The target was the Rv3651-like N-terminal domain-containing protein from Mycobacteriaceae.

Target sequence: MSRDWLLLETLGGEPVVVADGARSQKLVPVSTFLRRSPHLSAIQTAVAETVNTATSLVSITPKGNRVIRTEPVRMTDGTVHGVHVWVGAAAAEPPARVMPGPLLWNLTTGIATDTPQSLRNSGLNPDTGVAANRAFTDDITARNMSSRESEVLARAAEAEPGTTYCATWKVDDWRGEPIAVGFVTRVGLEPAGGGREHVIARAMNWRSQSG

Starting minibinder: GPEKARAYLDRLAEEKKGDPDVQRLVELMRRLLDAYVAGSPEAKAIVAEIGDFADGYILMKYFIRFIHELFSD

Modelled complex:
Amino acid sequence: MSRDWLLLETLGGEPVVVADGARSQKLVPVSTFLRRSPHLSAIQTAVAETVNTATSLVSITPKGNRVIRTEPVRMTDGTVHGVHVWVGAAAAEPPARVMPGPLLWNLTTGIATDTPQSLRNSGLNPDTGVAANRAFTDDITARNMSSRESEVLARAAEAEPGTTYCATWKVDDWRGEPIAVGFVTRVGLEPAGGGREHVIARAMNWRSQSG
Amino acid sequence: GPEKARAYLDRLAEEKKGDPDVQRLVELMRRLLDAYVAGSPEAKAIVAEIGDFADGYILMKYFIRFIHELFSD
């Protein structure tokens, strides 16, 4: 059983594990990742409740005096992209979180919407207009998109709705320091008003251990 | 890189030769590629023109693919 926070992507059917602390995972179903845990059912319940309420929860397992702590990863529009979950002894303090950052790519309009955490995780300079939506196509002229990131974007744009991608890539941050970024996205169709739908890639990033 | 991006544009123009919107998009993307390679400040204005023209998923998809070809080795 993990003693670190697990990051779950929760936009599909069964939640999938995308990170164990700073260790990126390749979309492992939570029931597979925790198949040996006596707390799997309680964790699934806590995660589902966290998604439903969009609020942090603290619950106690029925059997073992264990505490389950969950934290929603909320996008600016209120959508829960994922859940951070930790299980430990009731008296134990959880370890520090490797903070996930939600973000969203509108593949119909070409507009990316970041959050402060997603920008920190991606290594961008916080002074470069990070508080506003940005056209991700402007990254062409700024020369600041990695080949792996552009590949994920292209695959997301060409995918059927419901498709999920994950990747880890290395970039230099705004100070020139090497970092590793974990990333997950799920493509879907979402209402855009006037009977229109947009192709939306909802995502999370995190600072990953380099492989 | 630029060579992959140009090859993509040539393929797209041939595959969609009967679609005037795609032909116009390819023309814009060729201008962008030339400006990008030259380091011209005009590249930014051309990106904005493409964003205005490619309003909609289908044309935006082609532009996103061009971006990937440009940033891949």
């Amino acid at each position: 059983m993990s003693r670190d926070w697990l990051l779950l992507e929760t936009l599909g059917g069964e939640p999938v594990v995308v990170a164990d602390g700073a260790r990126s995972q390749k979309l492992v179903p939570v029931s597979t990742f925790l198949r040996r845990s006596p707390h799997l059912s309680a964790i699934q319940t806590a995660v589902a409740e966290t998604v439903n309420t969009a609020t942090s929860l603290v619950s106690i397992t029925p059997k073992g005096n264990r505490v389950i702590r969950t934290e929603p990863v909320r996008m600016t529009d209120g959508t829960v992209h994922g859940v951070h979950v930790w299980v430990g002894a009731a008296a134990a303090e959880p370890p520090a979180r490797v903070m996930p950052g939600p973000l969203l790519w509108n593949l119909t309009t070409g507009i990316a919407t970041d959050t402060p955490q997603s920008l920190r995780n991606s290594g961008l300079n916080p002074d470069t207009g990070v508080a506003a939506n940005r056209a991700f196509t402007d990254d062409i002229t700024a020369r600041n998109m990695s080949s792996r990131e552009s590949e994920v974007l292209a695959r997301a744009a060409e995918a059927e709705p419901g498709t999920t991608y994950c990747a880890t890539w290395k970039v230099d941050d705004w100070r020139g320091e090497p970092i590793a970024v974990g990333f997950v996205t799920r493509v879907g169709l979402e209402p855009a008003g006037g009977g229109r739908e947009h192709v939306i890639a909802r995502a999370m990033n995190w600072r990953s251990q380099s492989g | 890189g630029p060579e992959k991006a140009r090859a993509y544009l040539d393929r797209l123009a041939e595959e969609k030769k009967g679609d005037p919107d795609v032909q116009r998009l390819v023309e814009l993307m060729r201008r962008l590629l030339d400006a990008y390679v030259a380091g011209s400040p005009e590249a930014k204005a051309i990106v904005a023109e493409i964003g205005d023209f490619a309003d909609g998923y289908i044309l935006m998809k082609y532009f996103i693919r061009f971006i990937h070809e440009l940033f891949s080795d």

Every structure and binding outcome here came from computation, not from experiment.

The first candidate changed the binder's valine 47 to leucine and lysine 61 to glutamate. Val47 had rested on the target's Thr137, and Lys61 on its Ala157 and Glu158. Predicted affinity fell. Leu47 kept the threonine contact, but Glu61 put a negative charge beside Glu158, making repulsion a plausible cause.

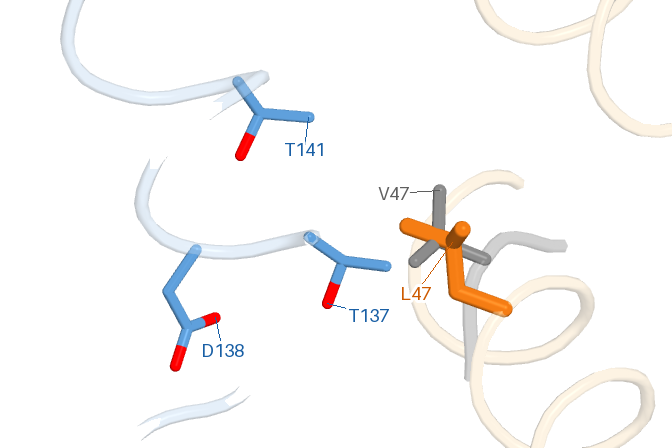
Valine 47 to leucine near Thr137, Asp138 and Thr141, with the old side chain gray, the new one orange and target residues blue. Only one of the repeated predictions is pictured each time, with dashes for its possible hydrogen bonds; the text goes by what most predictions agree on, which may be fewer bonds.

Again from the starting design, phenylalanine 63 to asparagine removed a ring that lay against the target's Thr137 and Ile140. The modelled interaction was about as strong as before, and the change was not kept. Asn63 only grazed Thr137, but new contacts elsewhere, including binder Ile67 with target Phe136, may have compensated.

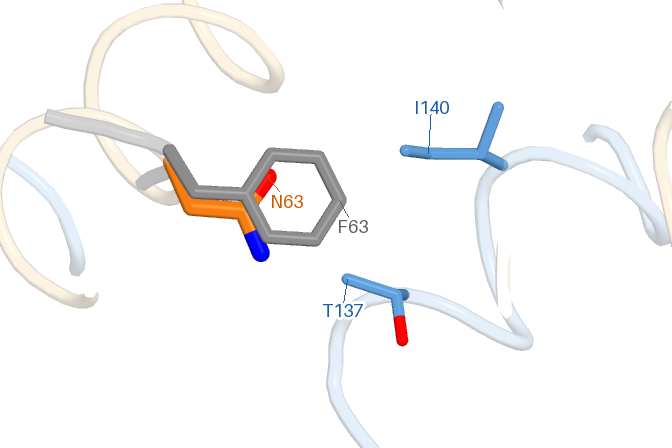
Phenylalanine 63 to asparagine, beside target Thr137 and Ile140.

Phenylalanine 71 to methionine altered a residue in the binder's fourth helix that touched the target's Ile140 and Met145. This candidate was predicted to bind more tightly and became the best design so far. Met71 held on to Ile140 and traded Met145 for Ser150. A flexible, nonpolar chain may fit there better than a rigid ring.

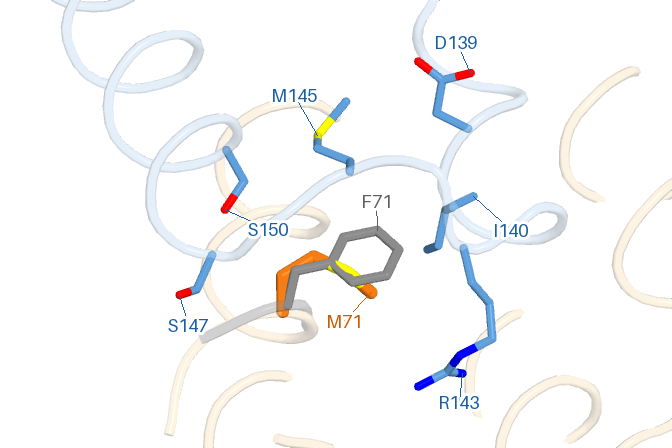
Phenylalanine 71 to methionine, near target Ile140, Met145 and Ser150.

With Met71 in place came lysine 44 to leucine and methionine 60 to phenylalanine. Lys44 had brushed the target's Thr141, while Met60 lay against its loop at Gly110. The modelled interaction got weaker. Leu44 settled on Thr141, and Phe60 met target Leu107, Thr108 and Phe136, but a backbone hydrogen bond between binder Gly56 and Thr108 disappeared. The ring may have crowded the loop, though it was not tested alone.

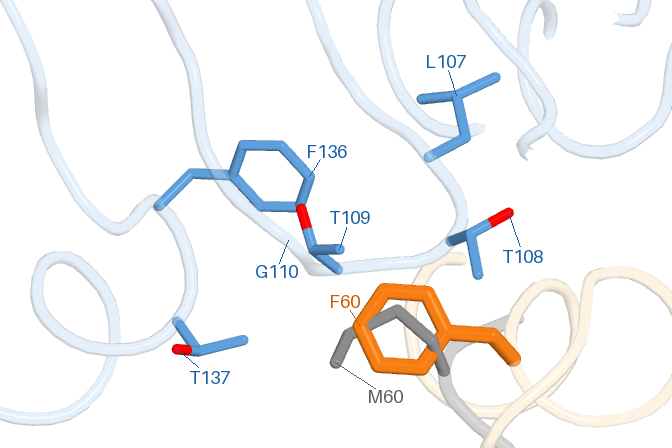
Methionine 60 to phenylalanine, by the target's Leu107 to Gly110 loop and Phe136.

The next candidate paired tyrosine 57 to proline with isoleucine 64 to phenylalanine. Tyr57 had touched the target's Thr108 and Val199 and hydrogen-bonded to its Ala157 backbone. Ile64 sat in a hydrophobic target patch of Phe136, Leu153, Ala154 and Ala157. Predicted affinity hardly moved, and neither change was kept. Pro57 retained only Val199, while Phe64 covered the patch and reached target Leu107, so gains may have balanced losses.

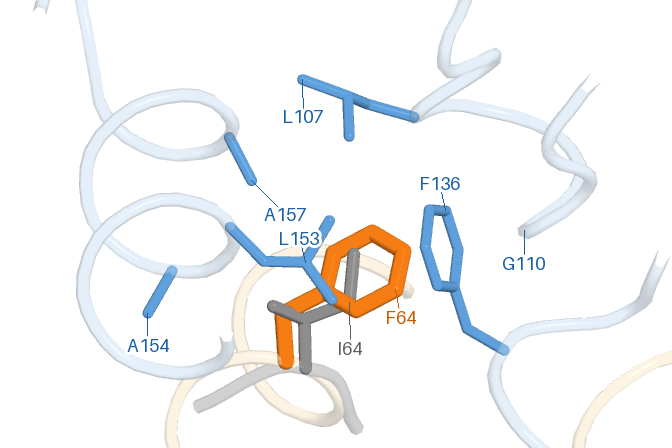
Isoleucine 64 to phenylalanine, among target Leu107, Phe136, Leu153, Ala154 and Ala157.

Lysine 61 to tyrosine and isoleucine 64 to arginine replaced the residues facing the target's Glu158 and that hydrophobic patch, respectively. The result was predicted to bind far more weakly. No reliable bound arrangement emerged, so the new contacts were unknown. Burying a charge among nonpolar side chains is costly, which made Arg64 a suspect, although Tyr61 could have contributed.

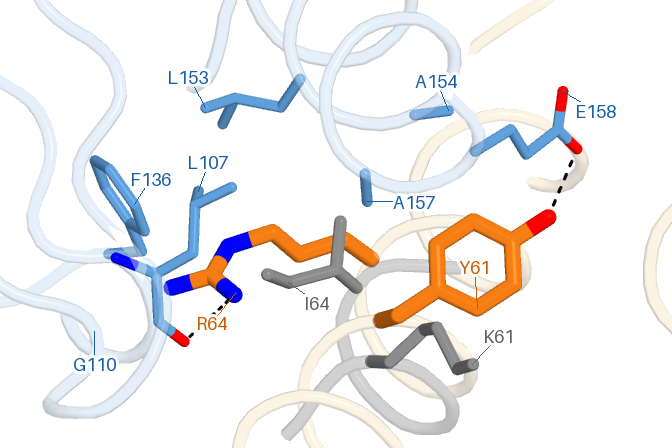
Isoleucine 64 to arginine and lysine 61 to tyrosine, near target Phe136, Leu153, Ala157 and Glu158.

Arginine 65 to leucine replaced a side chain that formed a salt bridge with the target's Glu158. Predicted affinity held steady, and the arginine stayed. Leu65 leaned on target Ala154 and Glu158, suggesting that nonpolar contact could stand in for the charge pair.

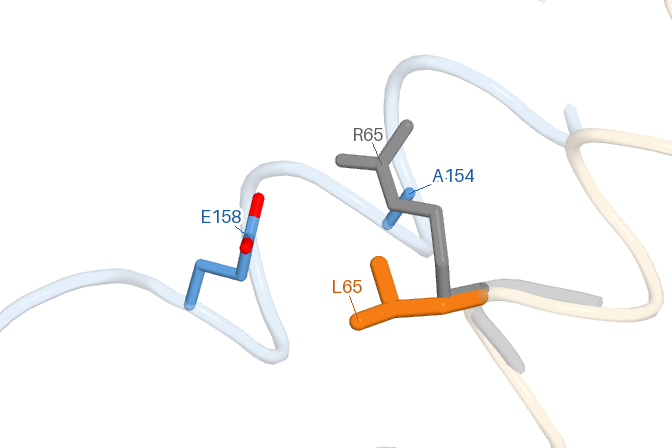
Arginine 65 to leucine, beside target Ala154 and Glu158.

In the binder's third helix, alanine 43 to leucine came with valine 47 to alanine. Ala43 had scarcely reached the target's Thr141, and Val47 touched its Thr137 and Asp138. The pair was expected to enhance affinity, and both joined Met71 in the best design so far. Leu43 now rested against Thr141, while Ala47 still met Thr137. Shifting bulk along the helix may have seated it better, but neither change could be credited alone.

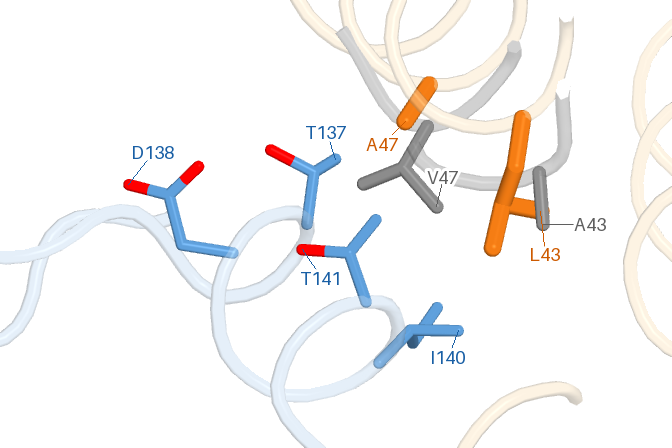
Valine 47 to alanine and alanine 43 to leucine, near target Thr137, Asp138 and Thr141.

Lysine 61 to asparagine shortened the side chain lying across the target's Ala157 and Glu158. Predicted affinity fell. Asn61 gained a hydrogen bond to the Ala157 backbone but lost touch with Glu158. A long, positive side chain probably suited this acidic neighbor, consistent with the earlier glutamate and tyrosine candidates.

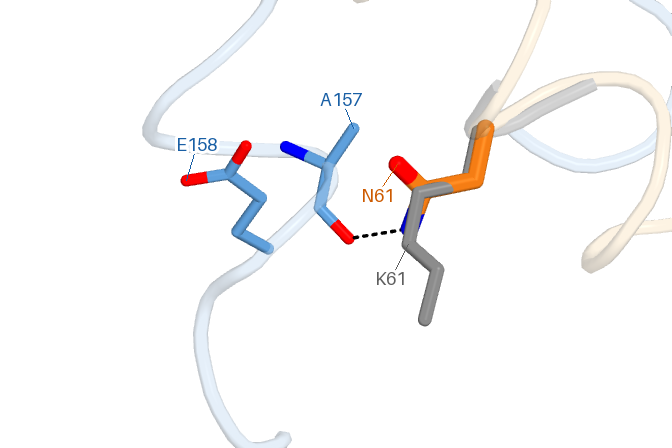
Lysine 61 to asparagine, beside target Ala157 and Glu158.

Lysine 44 to glutamate and serine 72 to aspartate changed two residues that only skimmed the target, at Thr141 and Ser147 respectively. The modelled interaction was essentially unchanged, so both were set aside. Glu44 made fuller contact with Thr141, and Asp72 hydrogen-bonded to Ser147. Such polar contacts may gain little over those with water.

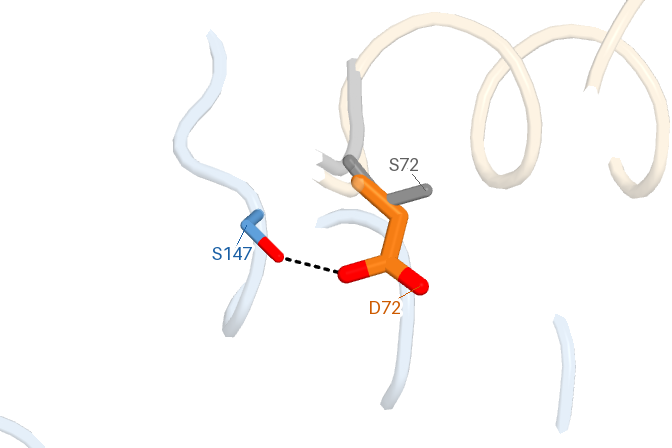
Serine 72 to aspartate, next to target Ser147.

Another candidate combined isoleucine 64 to phenylalanine with methionine 71 to phenylalanine. Ile64 had occupied the hydrophobic patch, and Met71 touched the target's Ile140 and Ser150. Together the changes were expected to reduce affinity. On the target, Phe64 gained Leu107 but lost Ala154, and Phe71 swapped Ser150 for Met145. Undoing the earlier gain at position 71 seemed the likelier cause, since Phe64 had been tolerated alongside Pro57.

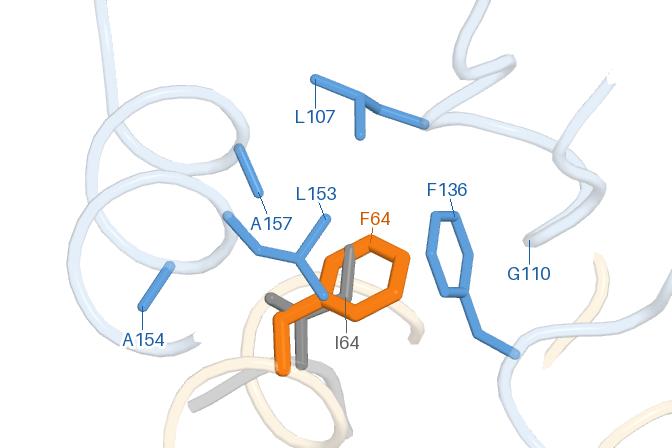
Isoleucine 64 to phenylalanine, with target Leu107, Phe136, Leu153, Ala154 and Ala157.

Tyrosine 57 to alanine removed a ring that touched the target's Val199 and Ala157, along with its hydrogen bond to the latter's backbone. Predicted affinity stayed about level, and the tyrosine remained. Ala57 made only glancing contact with target Leu107, Thr108 and Val199. As the proline candidate had hinted, Tyr57 apparently contributed less than its contacts suggested.

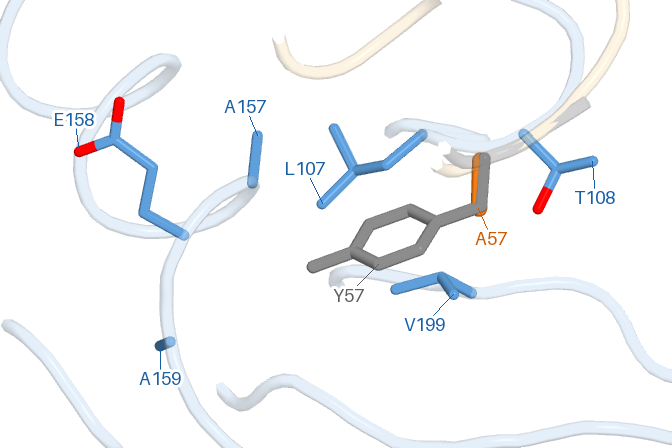
Tyrosine 57 to alanine, near target Leu107, Thr108, Ala157 and Val199.

Lysine 44 to glutamate returned, now with glycine 51 to glutamine. The old residues had lightly brushed the target's Thr141 and Thr137, respectively. The modelled interaction got stronger, making this the best design so far. Glu44 rested on Thr141, while Gln51 touched target Ala135 and hydrogen-bonded to the backbone of Thr109. Because Glu44 had brought no gain alongside Asp72, glutamine's reach was the likelier explanation, though it was never tested alone.

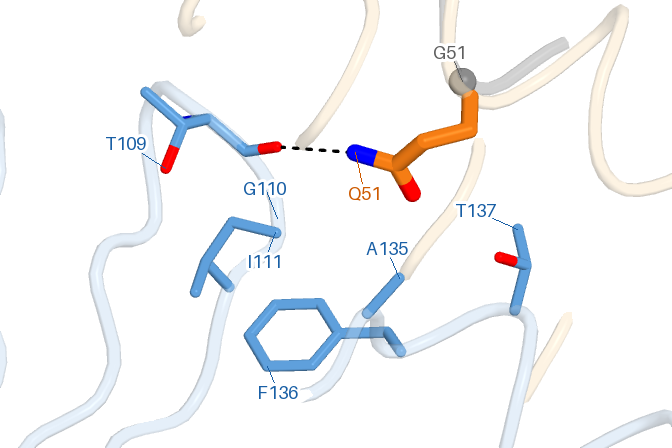
Glycine 51 to glutamine, near target Thr109, Ala135 and Thr137.

On that design, lysine 16 to histidine and tyrosine 62 to leucine altered two residues with no lasting target contact. The candidate was predicted to bind about as tightly and was not adopted. Neither replacement engaged the target, which probably explained the lack of effect.

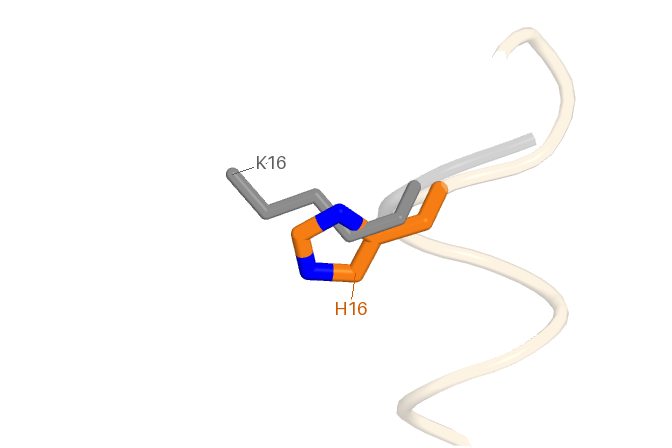
Lysine 16 to histidine, with no target residue close enough to draw.

Tyrosine 62 to leucine was also tried alone, again replacing a ring with no steady hold on the target. Predicted affinity stayed much the same, and Tyr62 was retained. Leu62 found no partner either, suggesting that this position lay outside the interface.

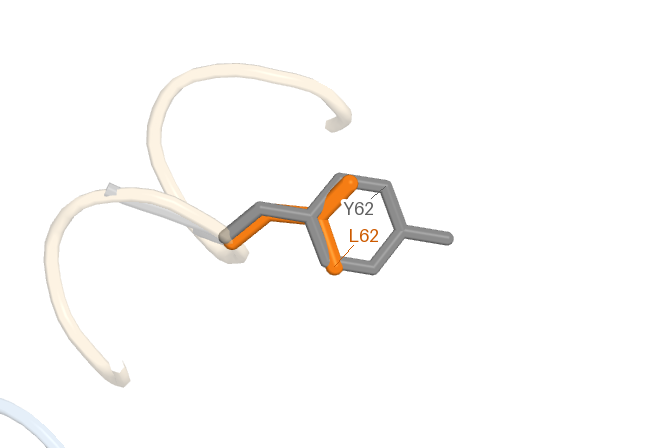
Tyrosine 62 to leucine, with no target residue near enough to show.

Tyrosine 36 to glycine was paired with methionine 60 to isoleucine. Tyr36 had pressed against the target's Ile140 and Arg143, hydrogen-bonding to the arginine through both backbone and side chain. Met60 touched target Leu107, Thr108 and Gly110. Predicted affinity fell sharply. Gly36 made no stable contact, whereas Ile60 stayed on the loop, exchanging Thr108 for Thr109. Losing the tyrosine probably mattered most, and glycine can also loosen a helix, but the two changes were not separated.

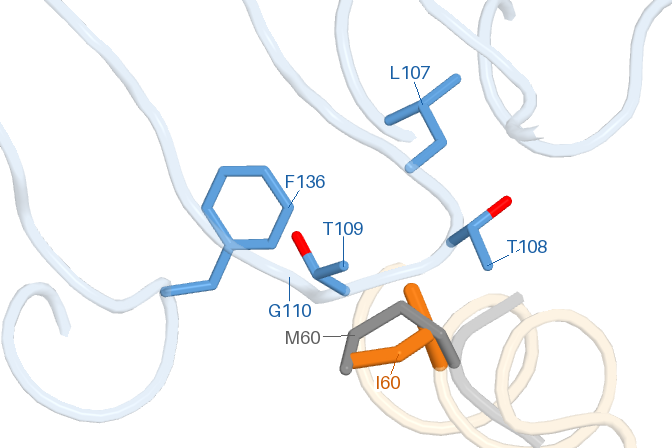
Methionine 60 to isoleucine, by the target's Leu107 to Gly110 loop and Phe136.

The best design overall carried Leu43, Glu44, Ala47, Gln51 and Met71, and was predicted to bind far more tightly than the start, with a confidently modelled interface.

Final sequence: GPEKARAYLDRLAEEKKGDPDVQRLVELMRRLLDAYVAGSPELEAIAAEIQDFADGYILMKYFIRFIHELMSD

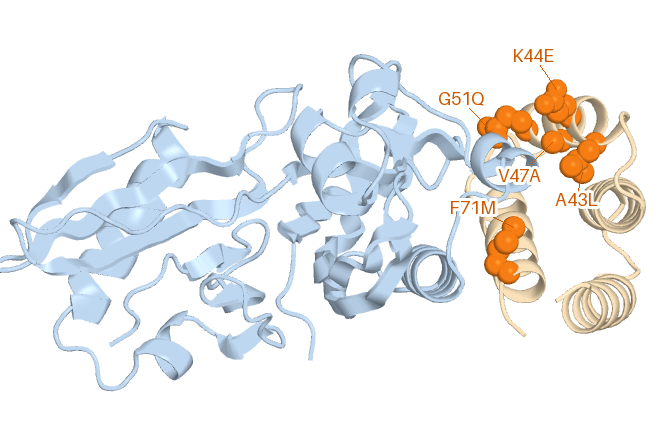
The whole final complex, with the target pale blue, the binder pale orange and side chains that differ from the start as orange spheres.

The predictions favored a binder whose fourth helix laid nonpolar side chains on the target: Met60 on the Leu107 loop, Ile64 in the Phe136 patch, and Ile67 and a flexible Met71 on Ile140. Beside them, the binder's positive Lys61 faced the target's Glu158, and its His68, never varied, hydrogen-bonded to target Ser150. From the other helices, they favored an aromatic Tyr36 against target Arg143, a larger Leu43 paired with a small Ala47 over Thr141 and Thr137, and a polar Gln51 reaching the Thr109 backbone, accompanied by Glu44. Binder positions 57, 62, 63 and 65 were forgiving. The predictions argued against replacing Lys61 and, on evidence from paired changes only, against a charge at position 64, a ring or branched side chain at 60, or stripping away Tyr36.